User: A glutamate sits in the middle of the helix that this 66-residue minibinder meets on its target, the IclR-ED domain of the probable HTH-type transcriptional regulator ArcR from Halobacterium salinarum.

Target: LYRLGREEIDKLATQTRHTAHLVTESDGRQIVLYESMGEESVTTEYHLRMRETPRKLHTSAAGKSILAFLPEGRRETLISEIEFGTESSTPIGSPDALREQLATVRDQGYAINDEEEIHGIRSIGAPIRGRTEDVAGAVSVTAPKTRLQNAEFAGEVPALVMEAANIIEVRLET

Starting binder: MSPDNMTPDEFLRWVAKRPHGFRKLRRVYYSGDLDNASDEERELYDVFQANKDRNPELVEAVFGVR

Structure prediction before any mutation:
């Protein structure tokens, strides 16, 4: 995953001009495998937070994209382990609210995080899926809201993030 | 690029930028039911067919080895 994904993450960072991440999942938590910083990316304390202790999947765009495409039984188990409103740094207030977001992610093929984890920060994530319903990881792009405004956030950047994730997926299985 | 003259990489990326692009292509290809295919599914099918003979490796890339 890392070797095949690294090149696509570098390309994504160049194309979007922002920070791109390759993420995997282990025991219901997200782990950053690789980071590439685009020309307009800003090194801030939020970059350090993105690299910290593995976090639960529901807290980020990359994590939500993984969670949305996990097998239903495993997804529901992980949802059941979330304490909404206490340990979560997300505005998602209930299991049903999360399930609704994840259904949207499954329909559109990507997840968003619009200042949900960190004020002023936006991200878009897409899953790296296997043909057998497994999820190998995710790809994401993250930037300050001032540098990733509504037009790009709603159109071009989701398409680029999905492209990167789906190319990694196809290459892993060939 | 022209839809009927893509490199293998160009075709794969053209599919990959669409929500569920490879899944939609595989579904319409295996079913063979173009009469009930969406406009997008039909486009994916037609462009794949236009490129697969020139690029025989595309079948393995899209569908894999079983």
């Amino acid at each position: 995953l890392y070797r095949l994904g690294r090149e696509e993450i570098d390309k994504l960072a160049t194309q979007t001009r922002h920070t791109a991440h390759l993420v995997t999942e282990s025991d219901g938590r997200q782990i950053v495998l690789y980071e590439s910083m685009g020309e307009e990316s800003v090194t801030t304390e939020y970059h350090l937070r993105m690299r910290e202790t593995p976090r639960k999947l529901h807290t980020s765009a990359a994590g939500k994209s993984i969670l949305a495409f996990l097998p239903e039984g495993r997804r529901e188990t992980l949802i059941s382990e979330i304490e909404f409103g206490t340990e979560s740094s997300t505005p998602i207030g209930s299991p049903d609210a999360l399930r609704e977001q994840l259904a949207t992610v499954r329909d559109q093929g990507y997840a968003i995080n619009d200042e949900e984890e960190i004020h002023g920060i936006r991200s878009i994530g897409a899953p790296i899926r296997g043909r057998t319903e497994d999820v190998a990881g995710a790809v994401s792009v993250t930037a300050p809201k001032t540098r990733l405004q509504n037009a790009e956030f709603a159109g071009e950047v989701p398409a680029l993030v999905m492209e990167a994730a789906n190319i990694i997926e196809v290459r892993l299985e060939t | 690029m022209s839809p009927d003259n893509m490199t293998p990489d160009e075709f794969l990326r053209w599919v990959a930028k669409r929500p569920h692009g490879f899944r939609k292509l595989r579904r319409v290809y295996y079913s063979g039911d173009l009469d009930n295919a969406s406009d997008e599914e039909r486009e994916l099918y037609d462009v794949f067919q236009a490129n697969k003979d020139r690029n025989p490796e595309l079948v393995e890339a899209v569908f894999g080895v079983r």

Call the best design so far the template. Up, down, or flat: how does the P19M, A61W mutant affect binding?

Reply: Down, by prediction. Every structure and binding change here is computed, with no measurement to confirm it. In the template, binder Pro19 rests against target Met162, and the backbone of binder Ala61 hydrogen-bonds to target Arg131. The mutant has no reliable placement, so the cause is unclear.

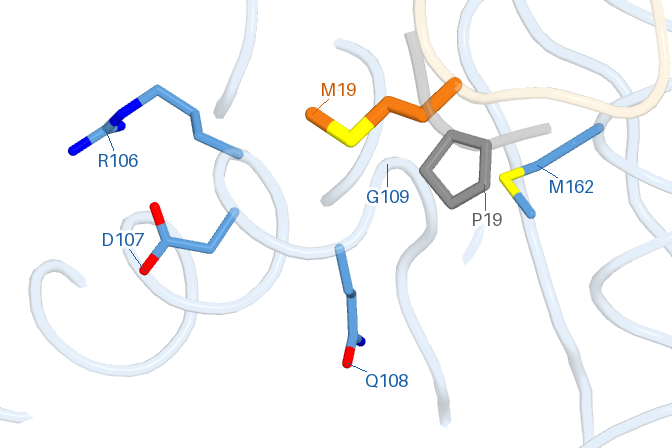
P19M, old side chain gray and new orange, with target Arg106, Asp107, Gln108, Gly109 and Met162 in blue. Only one of the repeated predictions is pictured each time, with dashes for its possible hydrogen bonds; the text counts only contacts that most of the models share.

User: With R13D and F63D, does the binder become less sticky?

Reply: Yes, far less sticky in the prediction. Arg13, on binder helix 1, forms salt bridges with target Glu8 and Glu163, while binder Phe63 only grazes target Arg131. Aspartate at 13 would plausibly repel both glutamates, but the mutant's pose is uncertain and neither substitution is isolated.

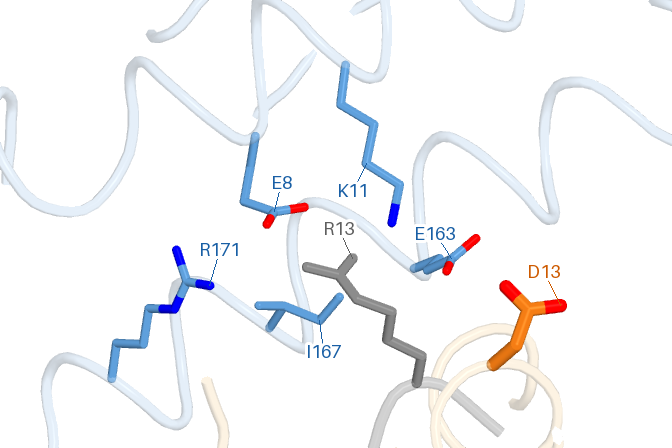
R13D with target Glu8, Lys11, Glu163, Ile167 and Arg171.

User: Is N5D with A16G an upgrade over the template?

Reply: No, it's a predicted downgrade. Binder Ala16 nestles against target Glu163 and Ile167. Glycine makes backbone hydrogen bonds to target Glu163 and Asn166 but loses that packing, and may loosen helix 1. Binder position 5 has no lasting contact either way.

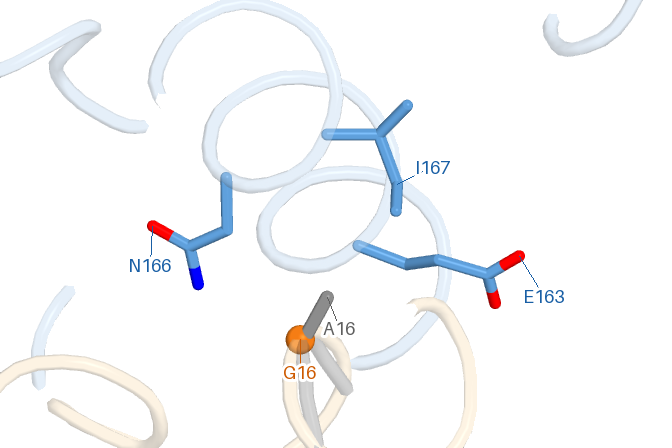
A16G with target Glu163, Asn166 and Ile167.

User: Would R26D with F63D leave binding unaffected?

Reply: No, binding is expected to drop. Binder Arg26, on helix 2, lies against target Arg131 despite their like charges, and binder Phe63 brushes the same residue. Aspartates might seem a better match, but no dependable pose emerges to explain the loss.

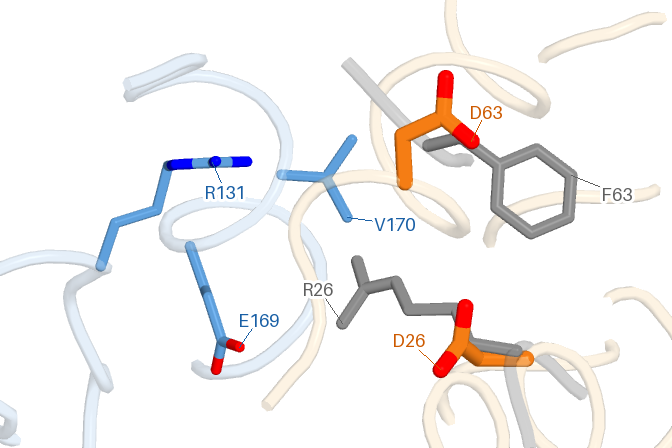
R26D and F63D with target Arg131, Glu169 and Val170.

User: Does binding survive L12T and A61Y intact?

Reply: No, computed binding weakens. Binder Leu12 lightly touches target Ile167, and binder Ala61 makes its contact through the backbone. Threonine may unsettle helix 1, or tyrosine may crowd helix 4, but the mutant cannot be placed with confidence.

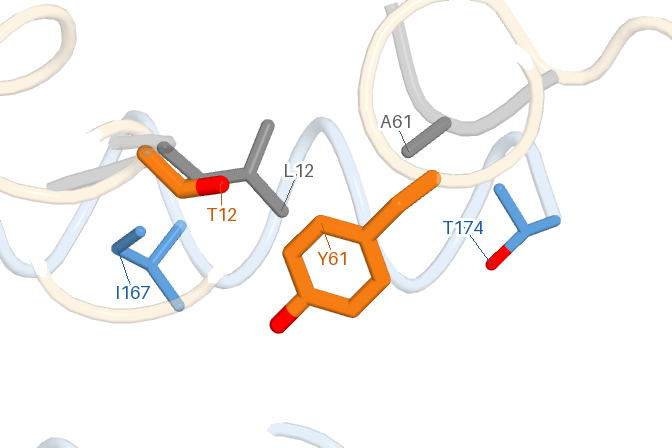
A61Y and L12T with target Ile167 and Thr174.

User: Do K17R and A61I do anything to binding at all?

Reply: Yes, they strengthen predicted binding, and this mutant becomes the template. Binder Lys17 merely leans on target Glu163, whereas Arg17 forms a salt bridge with it. Binder Ile61 trades the backbone bond to target Arg131 for hydrophobic packing against target Val170. Either or both could help.

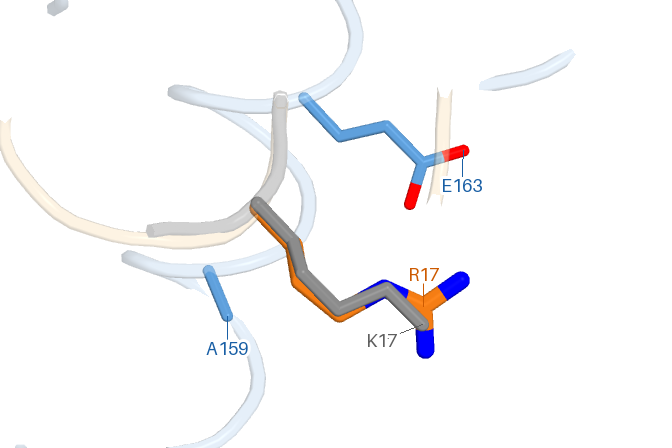
K17R with target Ala159 and Glu163.

User: Up, down, or flat for R17K with Q49R?

Reply: Down, as modelled. Binder Lys17 touches target Glu163 without the salt bridge, which probably matters, since position 49 on binder helix 3 has no steady contact before or after. A bridge to target Glu169 also passes from binder Arg23 to Arg26.

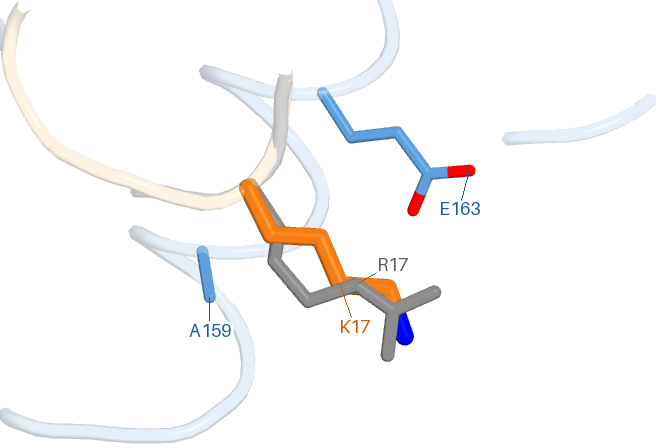
R17K with target Ala159 and Glu163.

User: Do P3L and V62I make the binder less sticky?

Reply: No, it is predicted to become stickier, and both join the template. Binder Ile62 just reaches target Val170, where the shorter valine has no stable contact. Binder loop position 3 stays off the interface. So light a touch may not explain the whole gain.

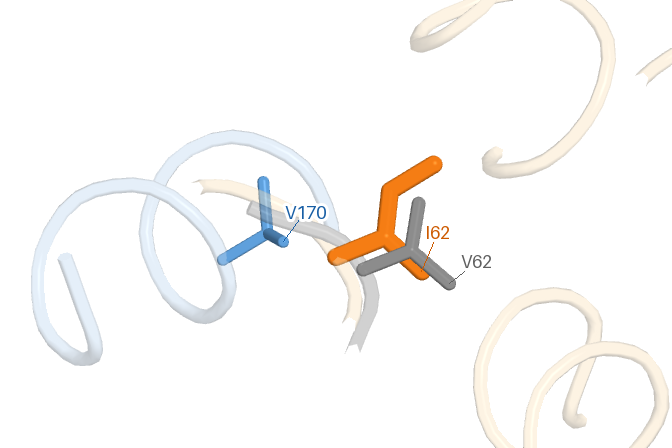
V62I with target Val170.

User: Is R17K with E60P an upgrade?

Reply: No, a computed downgrade. Binder position 17 loses its bridge to target Glu163 and its packing against Ala159, and binder Arg23 loses contacts too. Binder Pro60 skims target Thr174 as the glutamate does, though it could strain helix 4. Two losses with lysine suggest that arginine's broad, charged tip suits position 17.

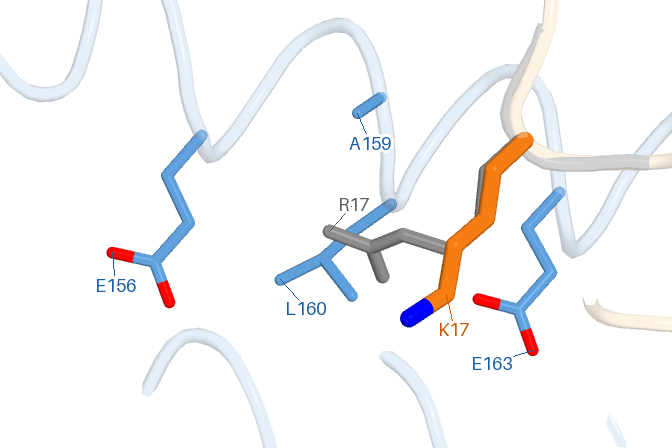
R17K with target Glu156, Ala159, Leu160 and Glu163.

User: Is it true that Y30R and N55H would leave binding unaffected?

Reply: Yes, predicted binding is essentially unaffected, and the template stays. Neither binder position, one on helix 2 and one in a loop, holds a target contact before or after.

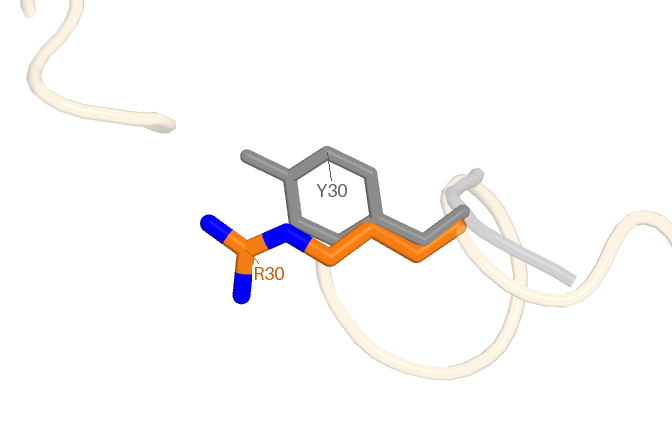
Y30R, with no target residue near enough to draw.

User: Does binding survive H20I and R26I intact?

Reply: No, it is predicted to weaken greatly. Binder His20, in a loop, sits against target Phe69 and hydrogen-bonds to the backbone of target Arg106 and Asp107. In this template, binder Arg26 forms a salt bridge with target Glu173. Isoleucine side chains can supply neither polar interaction, a likely cause, although the mutant has no trustworthy pose.

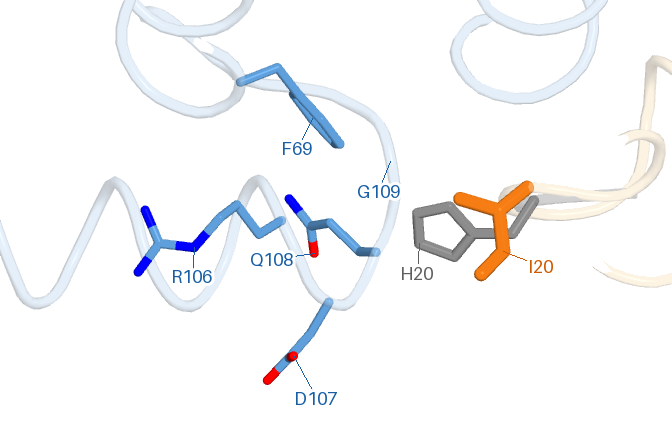
H20I with target Phe69, Arg106, Asp107, Gln108 and Gly109.

User: Do S2D and F48Y do anything to binding?

Reply: Yes, they slightly strengthen modelled binding, and both enter the template. Neither binder position 2, near the chain's start, nor 48, on helix 3, steadily engages the target, so contacts don't explain it.

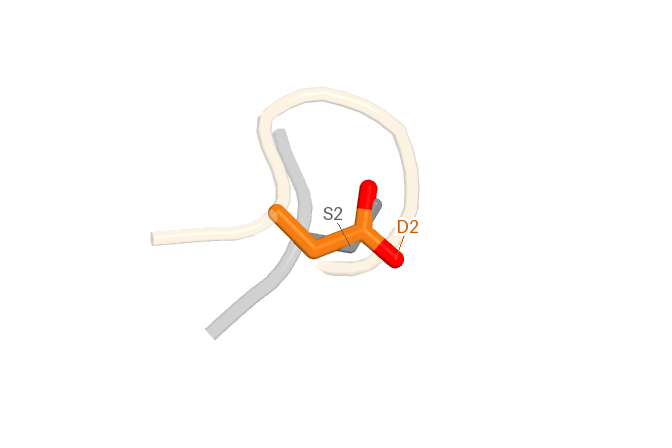
S2D, with no target residue near enough to draw.

User: Up, down, or flat with D9E and R26S?

Reply: Down, the prediction says. Binder Ser26 loses the bridge to target Glu173, plausibly because it is short and uncharged. Binder Glu9 adds only a faint touch on target Lys11 to the existing one on Arg171. Binder Arg17 and Arg23 also lose salt bridges, so the cost may be spread out.

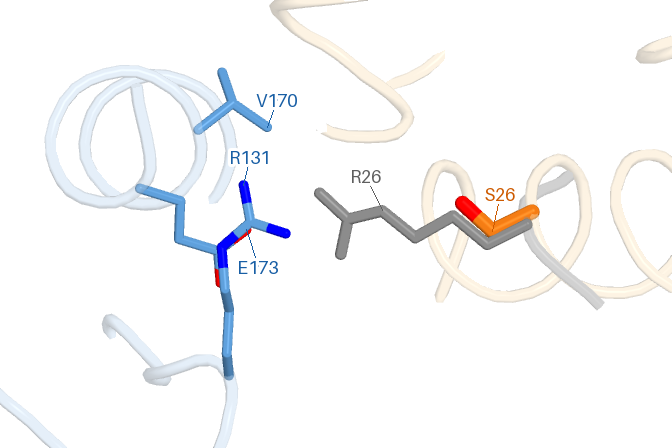
R26S with target Arg131, Val170 and Glu173.

User: With L44M and V59R, is the binder less sticky?

Reply: No, about equally sticky by prediction, so the template is unchanged. These positions on binder helices 3 and 4 make no persistent target contact in either form.

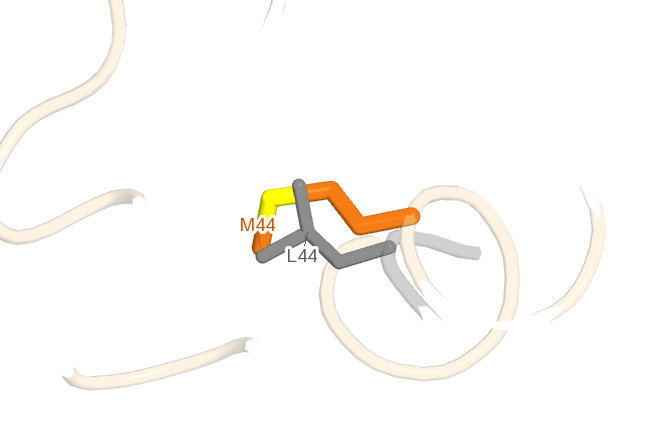
L44M, with no target residue near enough to draw.

User: Is I61A with I62V an upgrade?

Reply: No, it's an expected downgrade. Binder Ala61 only grazes target Val170 and Thr174, and binder Val62 loses touch with the target. Undoing both isoleucines suggests that their cover over target Val170 matters, without separating their shares.

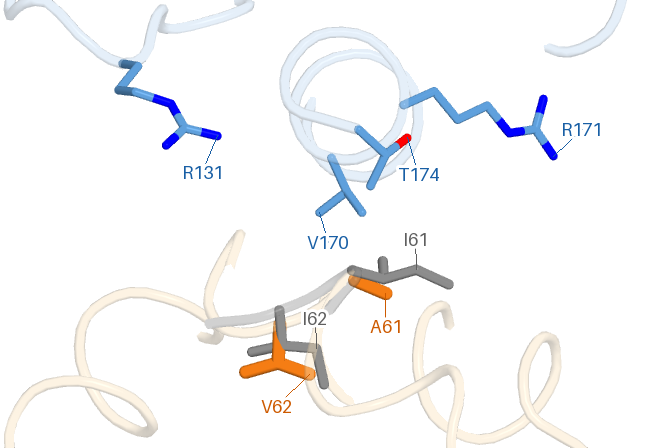
I61A and I62V with target Arg131, Val170, Arg171 and Thr174.

User: Which design comes out best overall?

Reply: The template carrying S2D, P3L, K17R, F48Y, A61I and V62I. It is predicted to bind far better than the start, with moderate confidence in the interface.

Its sequence: MDLDNMTPDEFLRWVARRPHGFRKLRRVYYSGDLDNASDEERELYDVYQANKDRNPELVEIIFGVR

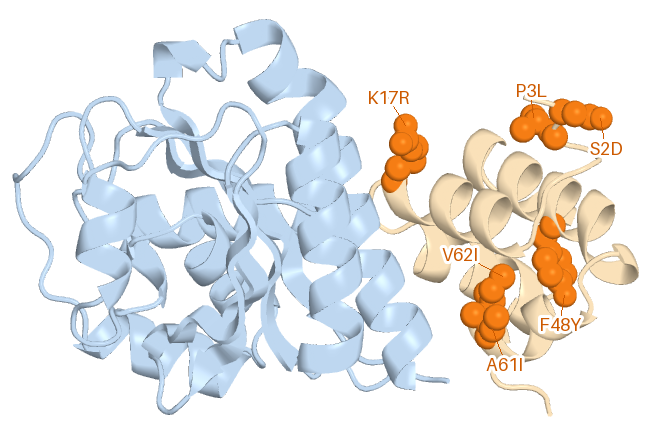
The final complex, target pale blue and binder pale orange, with side chains that differ from the start as orange spheres.

User: What does this target want from a binder?

Reply: The predictions favor arginines that reach its glutamates: binder Arg13 to target Glu8 and Glu163, Arg17 to Glu163, Arg26 to Glu173 and, less consistently, Arg23 to Glu133.

They also favor close nonpolar packing along the target helix, with binder Ala16 against target Ile167, Pro19 against Met162, and Phe22 and Ile61 against Val170, with binder Ile62 alongside. Binder His20 adds a ring that can both meet target Phe69 and hydrogen-bond to the target backbone.

Because substitutions come in pairs, individual blame remains an inference. Still, the predictions disfavor mutants with aspartate at binder positions 13, 26 or 63, glycine at 16, lysine at 17, large aromatics at 61, or side chains that give up the polar contacts at 20 and 26.